The starting design is an 83-residue helical minibinder that finds no dependable position on its target, acyl-coenzyme A thioesterase 13 from Anthoathecata.

Target sequence: MSQLLPIMKQFLKKFTSVNNFDRLAAPVELIAVNLDGKLKFQWTVDETQVNSYGTLHGGYTSFLADYTTSIALAAINNKNAGVSVDLSVTYLNPAKVGEIVFIETECKKLGKRLAFLEFQLKNSDGKLLATAKHTKFIGNETNLKD

Starting binder sequence: SEPARDLREAVELRKKGKLKRRGKLKEEILEKYGPLDAEVLIMLRFFMLMVERGLLDPPKTAEEFVQLVSKAVEEAQAARAAQ

Co-folded model of the target and the binder:
Amino acid sequence: MSQLLPIMKQFLKKFTSVNNFDRLAAPVELIAVNLDGKLKFQWTVDETQVNSYGTLHGGYTSFLADYTTSIALAAINNKNAGVSVDLSVTYLNPAKVGEIVFIETECKKLGKRLAFLEFQLKNSDGKLLATAKHTKFIGNETNLKD
Amino acid sequence: SEPARDLREAVELRKKGKLKRRGKLKEEILEKYGPLDAEVLIMLRFFMLMVERGLLDPPKTAEEFVQLVSKAVEEAQAARAAQ
Repeated sequence: MSQLLPIMKQFLKKFTSVNNFDRLAAPVELIAVNLDGKLKFQWTVDETQVNSYGTLHGGYTSFLADYTTSIALAAINNKNAGVSVDLSVTYLNPAKVGEIVFIETECKKLGKRLAFLEFQLKNSDGKLLATAKHTKFIGNETNLKD
Repeated sequence: SEPARDLREAVELRKKGKLKRRGKLKEEILEKYGPLDAEVLIMLRFFMLMVERGLLDPPKTAEEFVQLVSKAVEEAQAARAAQ
């Protein structure tokens, strides 16, 4: 059995243990890593993640789209981690506390200066809850390490 | 396994030259050592990201680097076995 998934789960645990905004991703578990960088995550929606209507907060979904696609990019990218240029999220269906939900991420194109990433959120029945497109700048000027 | 073997080969070749700092290490490994196993490549990318983020101290030697990766593999195996 591949060692990649257990190792990446340990890396992500360290990323979310620092006292910064990414700690909000701590409940979200990596469950699959494909060698082309497609990732799958899951978690159970909890009370701290819902809006005033009791459904999964769109802002939390947007944060996870940013976070999980950035992890997907890191798996395949030899350049800097980059900075977000655009994040577009479409909210399609609600999720409630106690529901198990799944994230699938993909890098659709890794260019010289731009990376184009996609995100899908689904429930356990495979119903699409949200989609996102994330564009990151990965050019050289944000790292003067060369 | 194949990932551990490929990493050891990369470290051995690096011993003949100076370790490079910053984000160029990933590119140089790819250029000098040819294609690595995809699993090893993903691990290397995340290891270097952790160093860049200050979550892991930068290794002083190539051998220390190999030891850090080997320890991470052992810890991941132990955590999985405890499930």

All structures and outcomes here are computed predictions, plausible but untested by experiment. Every replacement is made in the binder.

## Mutant 1: positions 22 and 23

R22Q and G23F, both in helix 2, leave predicted binding about where it was. The binder still has no settled placement, so there are no contacts to compare, and the starting design remains the running best.

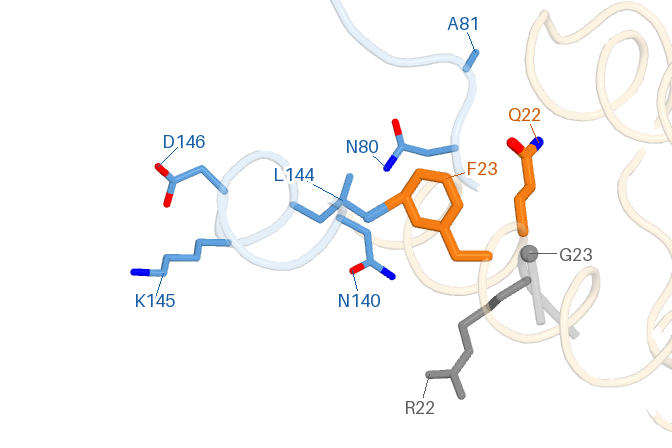
G23F and R22Q are shown with target N80, A81, L144 and D146, with old side chains in gray, new ones in orange and target residues in blue. These views use one predicted model apiece and draw its polar contacts as dashes; the text goes by what most predictions agree on, which may be fewer bonds.

## Mutant 2: positions 43, 49, 65 and 68

M43L, L49F, F65M and L68K together bring a predicted gain and become part of the running best. The binder now docks in a defined way. On helix 3, L43 rests against target L4 and I7, while F49 meets target F15, A74 and A81. M65 and K68, on helix 4, make no lasting contact at this stage. The hydrophobic pair on helix 3 is the likelier cause, though no replacement is tested alone.

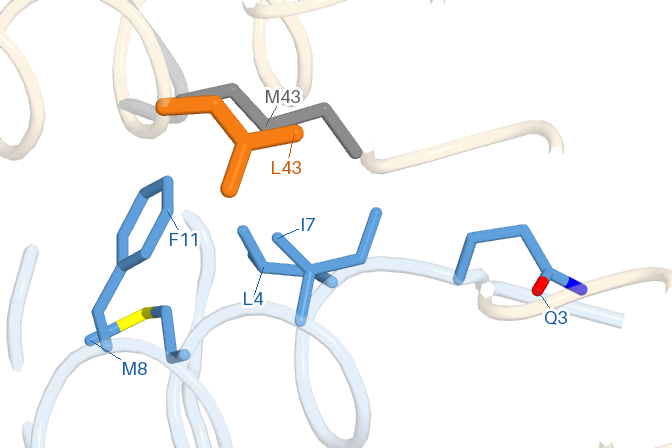
M43L is shown beside target L4, I7, M8 and F11.

## Mutant 3: positions 46, 55 and 58

With F46W, L55S and P58D, the design is a far better predicted binder, and all three carry forward. On helix 3, W46 keeps the phenylalanine's contacts with target M8, F11, L12, I71 and A74 and adds A75. In the following loop, S55 touches target F15 as leucine did, and position 58 stays out of contact.

The binder also shifts. Its R53 forms a salt bridge with target D22, I42 reaches target M8, and the K20 backbone hydrogen-bonds to target D146, while binder A76 and Q77 leave target I7 and Q3. The gain may reflect this reseating as much as any one side chain.

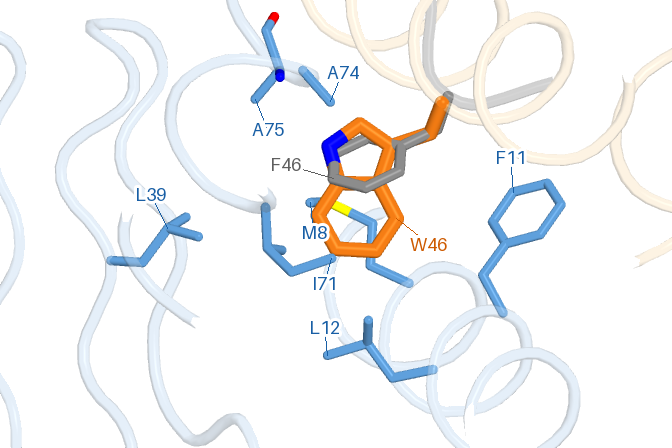
F46W is shown among target M8, F11, L12, I71, A74 and A75.

## Mutant 4: positions 20 and 38

K20I with A38F gives a predicted loss, and neither is kept. On helix 2, I20 still touches target D146 but lacks the backbone hydrogen bond. On helix 3, F38 lies against target L35 just as alanine did, so its extra bulk finds no new partner. Either change could be responsible, and a new bond from binder K26 to the backbone of target N77 does not compensate.

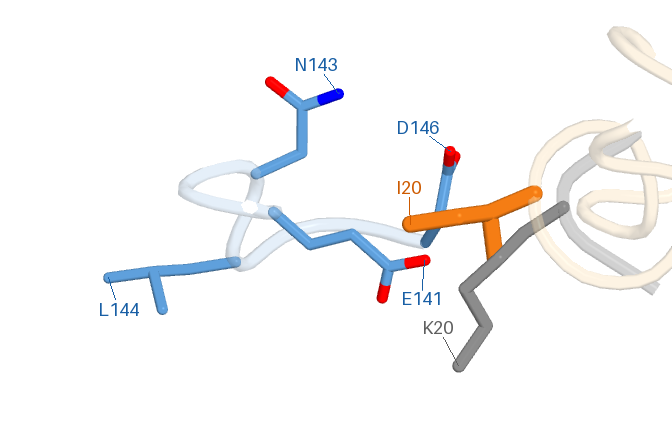
K20I is shown near target L144 and D146.

## Mutant 5: positions 39 and 45

A large predicted loss follows E39D and R45Y, both on helix 3, and the pair is dropped. R45 donates hydrogen bonds to target N78 and the backbone of A75, near the end of a target helix. Tyrosine covers target A75 through N78 but makes neither bond. D39 keeps its contact with target L4 and adds a bond to the backbone of target M1, so losing the arginine seems the more probable cause.

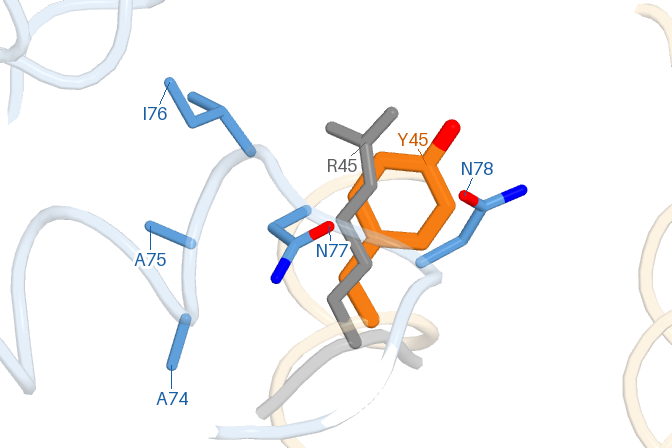
R45Y is shown against target A75, I76, N77 and N78.

## Mutant 6: positions 20 and 42

The mutant carrying K20M and I42F is a poorer predicted binder and is set aside. M20 loses hold of target D146. On helix 3, F42 retains isoleucine's contacts with target L4, M8, L35 and A75 and adds V33. However, binder A38 parts from target L35, and R45 loses its bond to the target A75 backbone, suggesting that the ring crowds its neighbours off the surface.

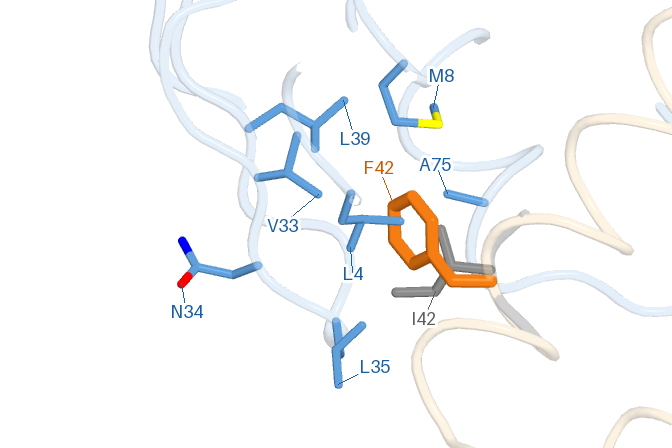
I42F is shown with target L4, M8, V33, L35 and A75.

## Mutant 7: positions 21 and 49

R21Y and F49W make little difference to predicted binding, so the running best stands. W49 meets the same target residues as phenylalanine (F15, I71, A74 and A81), so this patch appears to accept either ring. Y21 gives up a marginal contact with target D146. Binder K20 also loses its backbone bond to that residue, while K26 gains one to the target N77 backbone.

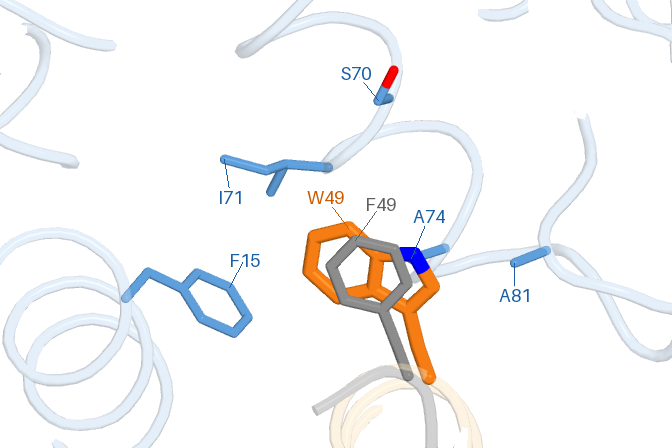
F49W is shown beside target F15, I71, A74 and A81.

## Mutant 8: positions 17 and 45

G17A and R45K produce a predicted loss and are not retained. Loop position 17 only grazes the target's C-terminus in either form. K45 keeps the positive charge and bonds to the backbone of target I76, but misses arginine's bonds to target A75 and N78. Charge alone seems insufficient, perhaps because arginine's broad guanidinium group can bridge acceptors that lysine's single amine cannot.

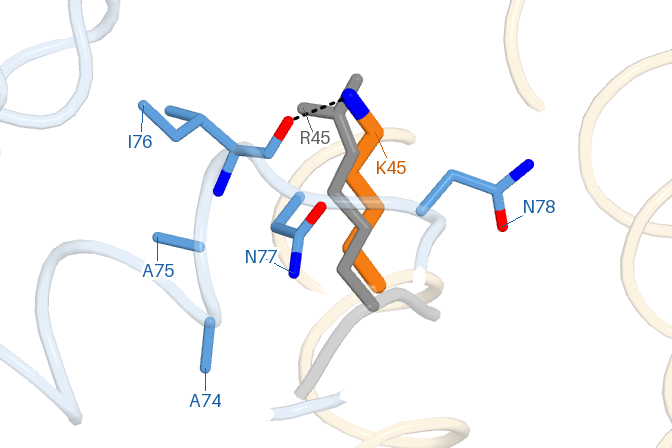
R45K is shown with target A75, I76 and N78.

## Mutant 9: positions 22 and 46

R22Y and W46L yield a better predicted binder, which becomes the running best. L46 stays against target M8, F11, A74 and A75 but no longer reaches L12 or I71, and position 22 has no stable contact before or after. Binder K26 trades packing against target N78 for a hydrogen bond to its backbone, and I42 leaves target M8. These contacts do not clearly explain the gain, but position 46 evidently does not need a large ring.

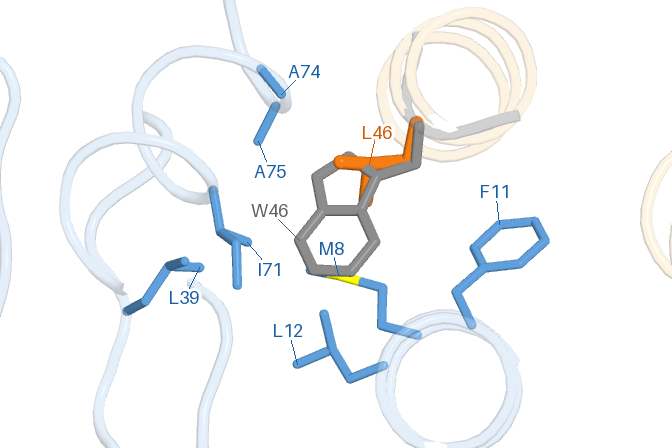
W46L is shown among target M8, F11, L12, I71, A74 and A75.

## Mutant 10: positions 23, 53 and 72

Predicted binding holds level with G23N, R53A and A72F, which are not adopted. A53 still touches target F15 but cannot form the salt bridge to target D22, and binder L46 slips off target A74 and A75. Meanwhile, F72 on helix 4 picks up target Q3 and I7, and binder R21 pairs with target D146. N23 has no lasting contact. Gains and losses may cancel, leaving the value of the D22 bridge uncertain.

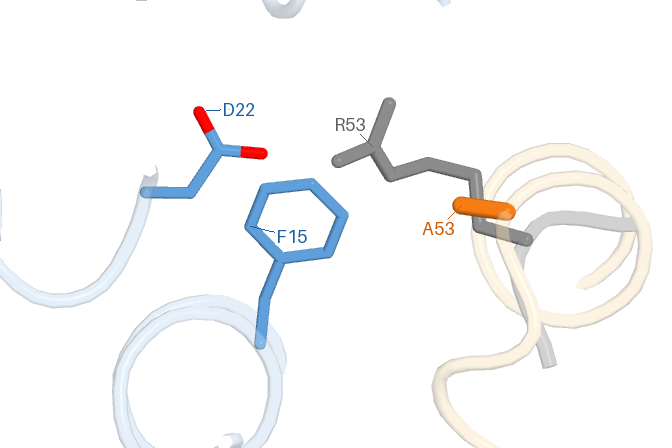
R53A is shown next to target F15 and D22.

## Mutant 11: positions 39, 45, 49 and 53

E39K, R45P, F49W and R53Y, all on helix 3, cause a large predicted loss and are discarded. The binder no longer docks reliably at all. Proline cannot supply the hydrogen bonds of R45 and probably distorts the main binding helix, while tyrosine cannot replace the R53 salt bridge. F49W is tolerated in mutant 7, making it a less likely culprit.

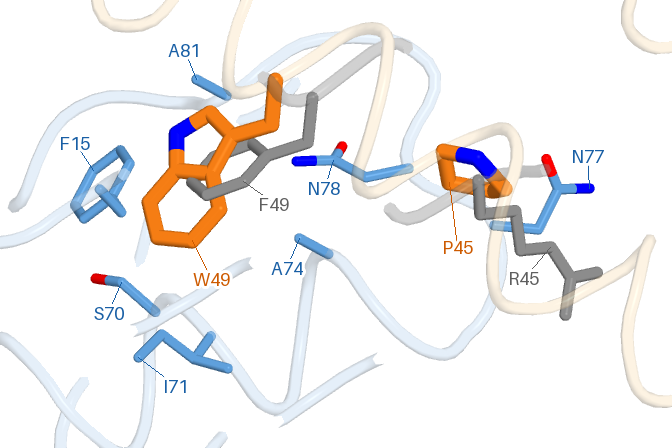
F49W and R45P are shown with target F15, A74, N78 and A81.

## Mutant 12: positions 17, 26, 45 and 49

Combining G17N, K26E, R45A and F49L makes a much poorer predicted binder, and the running best is unchanged. A45 merely touches target N78, with no hydrogen bonds, and L49 keeps target F15 but loses A74 and A81. N17 is out of contact. E26 swaps lysine's bond to target N78 for a salt bridge with target K79, which binder E52 also engages, while E64 loses its bridge to target K14. The new charge pairs apparently cannot make up for what helix 3 gives away.

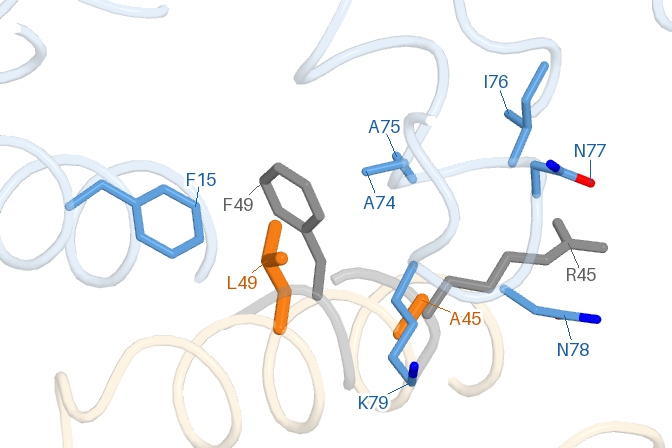
R45A and F49L are shown near target F15, A74, N78 and K79.

## Mutant 13: positions 26, 30, 37 and 64

K26L, L30F, D37E and E64Q amount to a predicted loss, so none carries forward. L26 cannot make lysine's bond to the target N78 backbone, and Q64 reduces the salt bridge with target K14 to a hydrogen bond. F30 touches target N78 as leucine did, and loop position 37 remains unengaged. The weakened polar links are a plausible cause, despite new contacts from binder E52 to target N80 and A81.

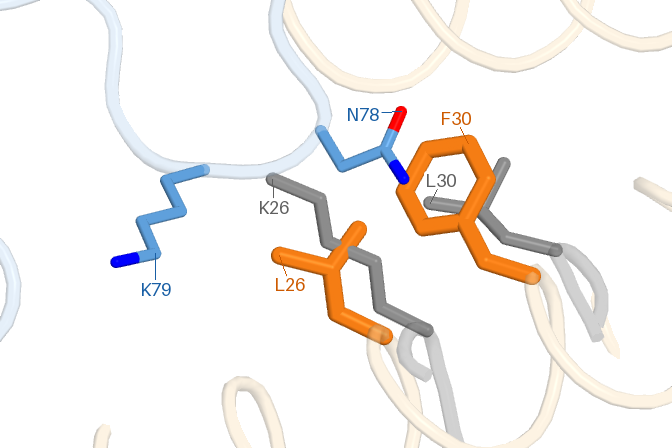
K26L and L30F are shown beside target N78 and K79.

## Mutant 14: positions 19 and 47

L19I with F47Q is essentially neutral for predicted binding and is not kept. Where L19 only brushes target D146, I19 bonds to it through the backbone and contacts target L144. Q47 lies against target F11 as phenylalanine did. Either the ring at 47 is dispensable or the two effects offset each other.

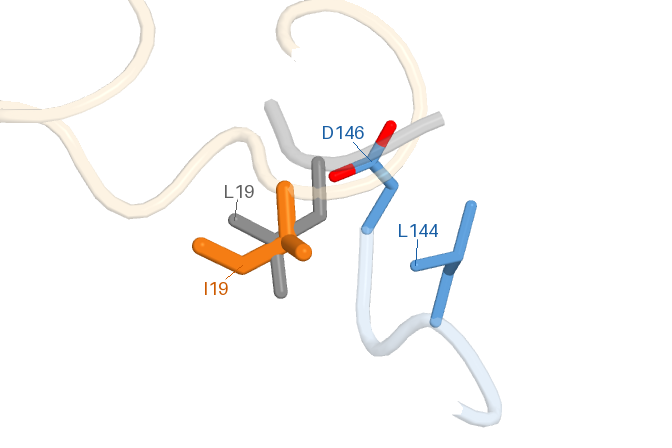
L19I is shown with target L144 and D146.

## Mutant 15: positions 19, 42 and 75

L19F, I42Y and E75Q result in a poorer predicted binder and are left behind. F19 gains the same contacts as I19 in mutant 14, and binder position 75 has no steady partner. Y42 adds target M8 and V33, but binder A38 again separates from target L35. The resemblance to I42F suggests that an aromatic ring is too bulky here.

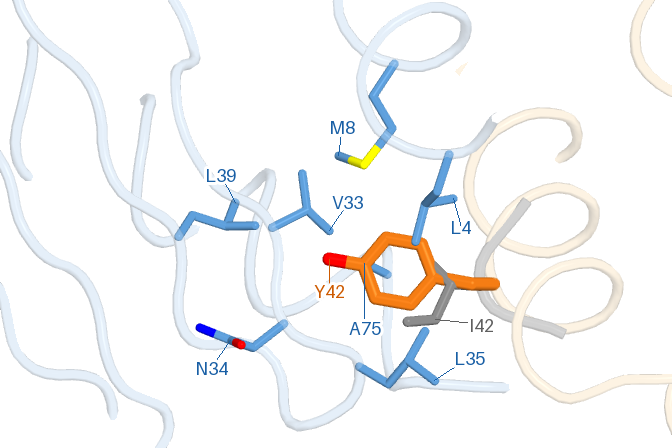
I42Y is shown among target L4, M8, V33, L35 and A75.

## Mutant 16: positions 17, 45, 49 and 75

The predicted loss from G17T, R45L, F49I and E75M is large, and the running best stays. L45 touches target A74, N77 and N78 without hydrogen bonding, I49 loses target A74, and T17 and M75 make no stable contact. The binder moves, bringing its L41 onto target N78 but pulling K26 and L30 off that residue and I42 off target L35. As in mutant 12, removing both the arginine and the ring probably loosens helix 3's grip.

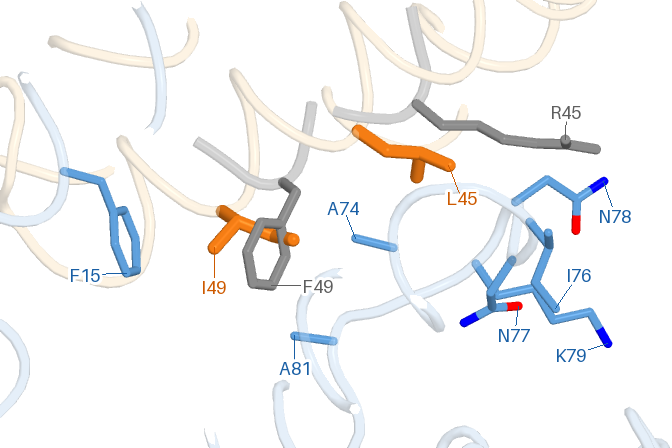
R45L and F49I are shown with target F15, A74, N77, N78 and A81.

## The resulting design

The best design overall is mutant 9, a far better predicted binder than the start, with a confidently modelled interface. It carries R22Y, M43L, F46L, L49F, L55S, P58D, F65M and L68K.

Final binder sequence: SEPARDLREAVELRKKGKLKRYGKLKEEILEKYGPLDAEVLILLRLFMFMVERGSLDDPKTAEEMVQKVSKAVEEAQAARAAQ

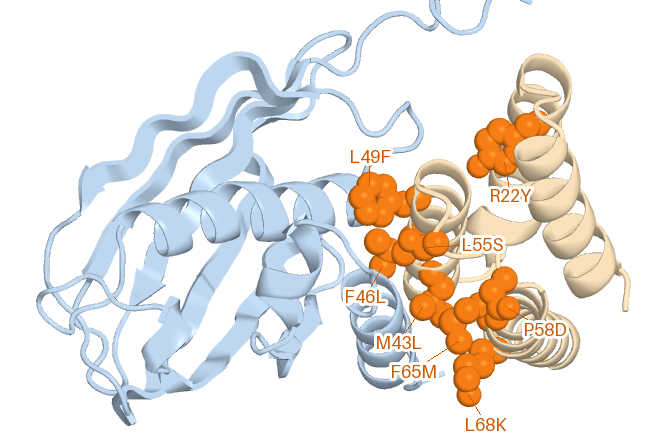
The whole complex is shown with the target in pale blue, the binder in pale orange and side chains that differ from the start as orange spheres.

The predictions favor a hydrophobic face on binder helix 3, where I42, L43 and L46 cover target L4, I7, M8, F11, L35, A74 and A75. Medium-sized aliphatic side chains suit these positions. Position 49 appears to prefer an aromatic ring against target F15, A74 and A81. Arginine at 45, bonding to target N78 and the A75 backbone, is the most consistent preference: every mutant replacing it shows a predicted loss, although each also carries other changes.

Around this core, the predictions support keeping binder K26 for the target N78 backbone and E64 for target K14. Binder R53 and K68 add polar links to target D22 and Q10, of less certain value, while extra contacts with the target's C-terminus bring no clear benefit. The changes to avoid are aromatic bulk at 42, aliphatic side chains at 49, proline within helix 3 and giving up the arginine at 45, even for lysine.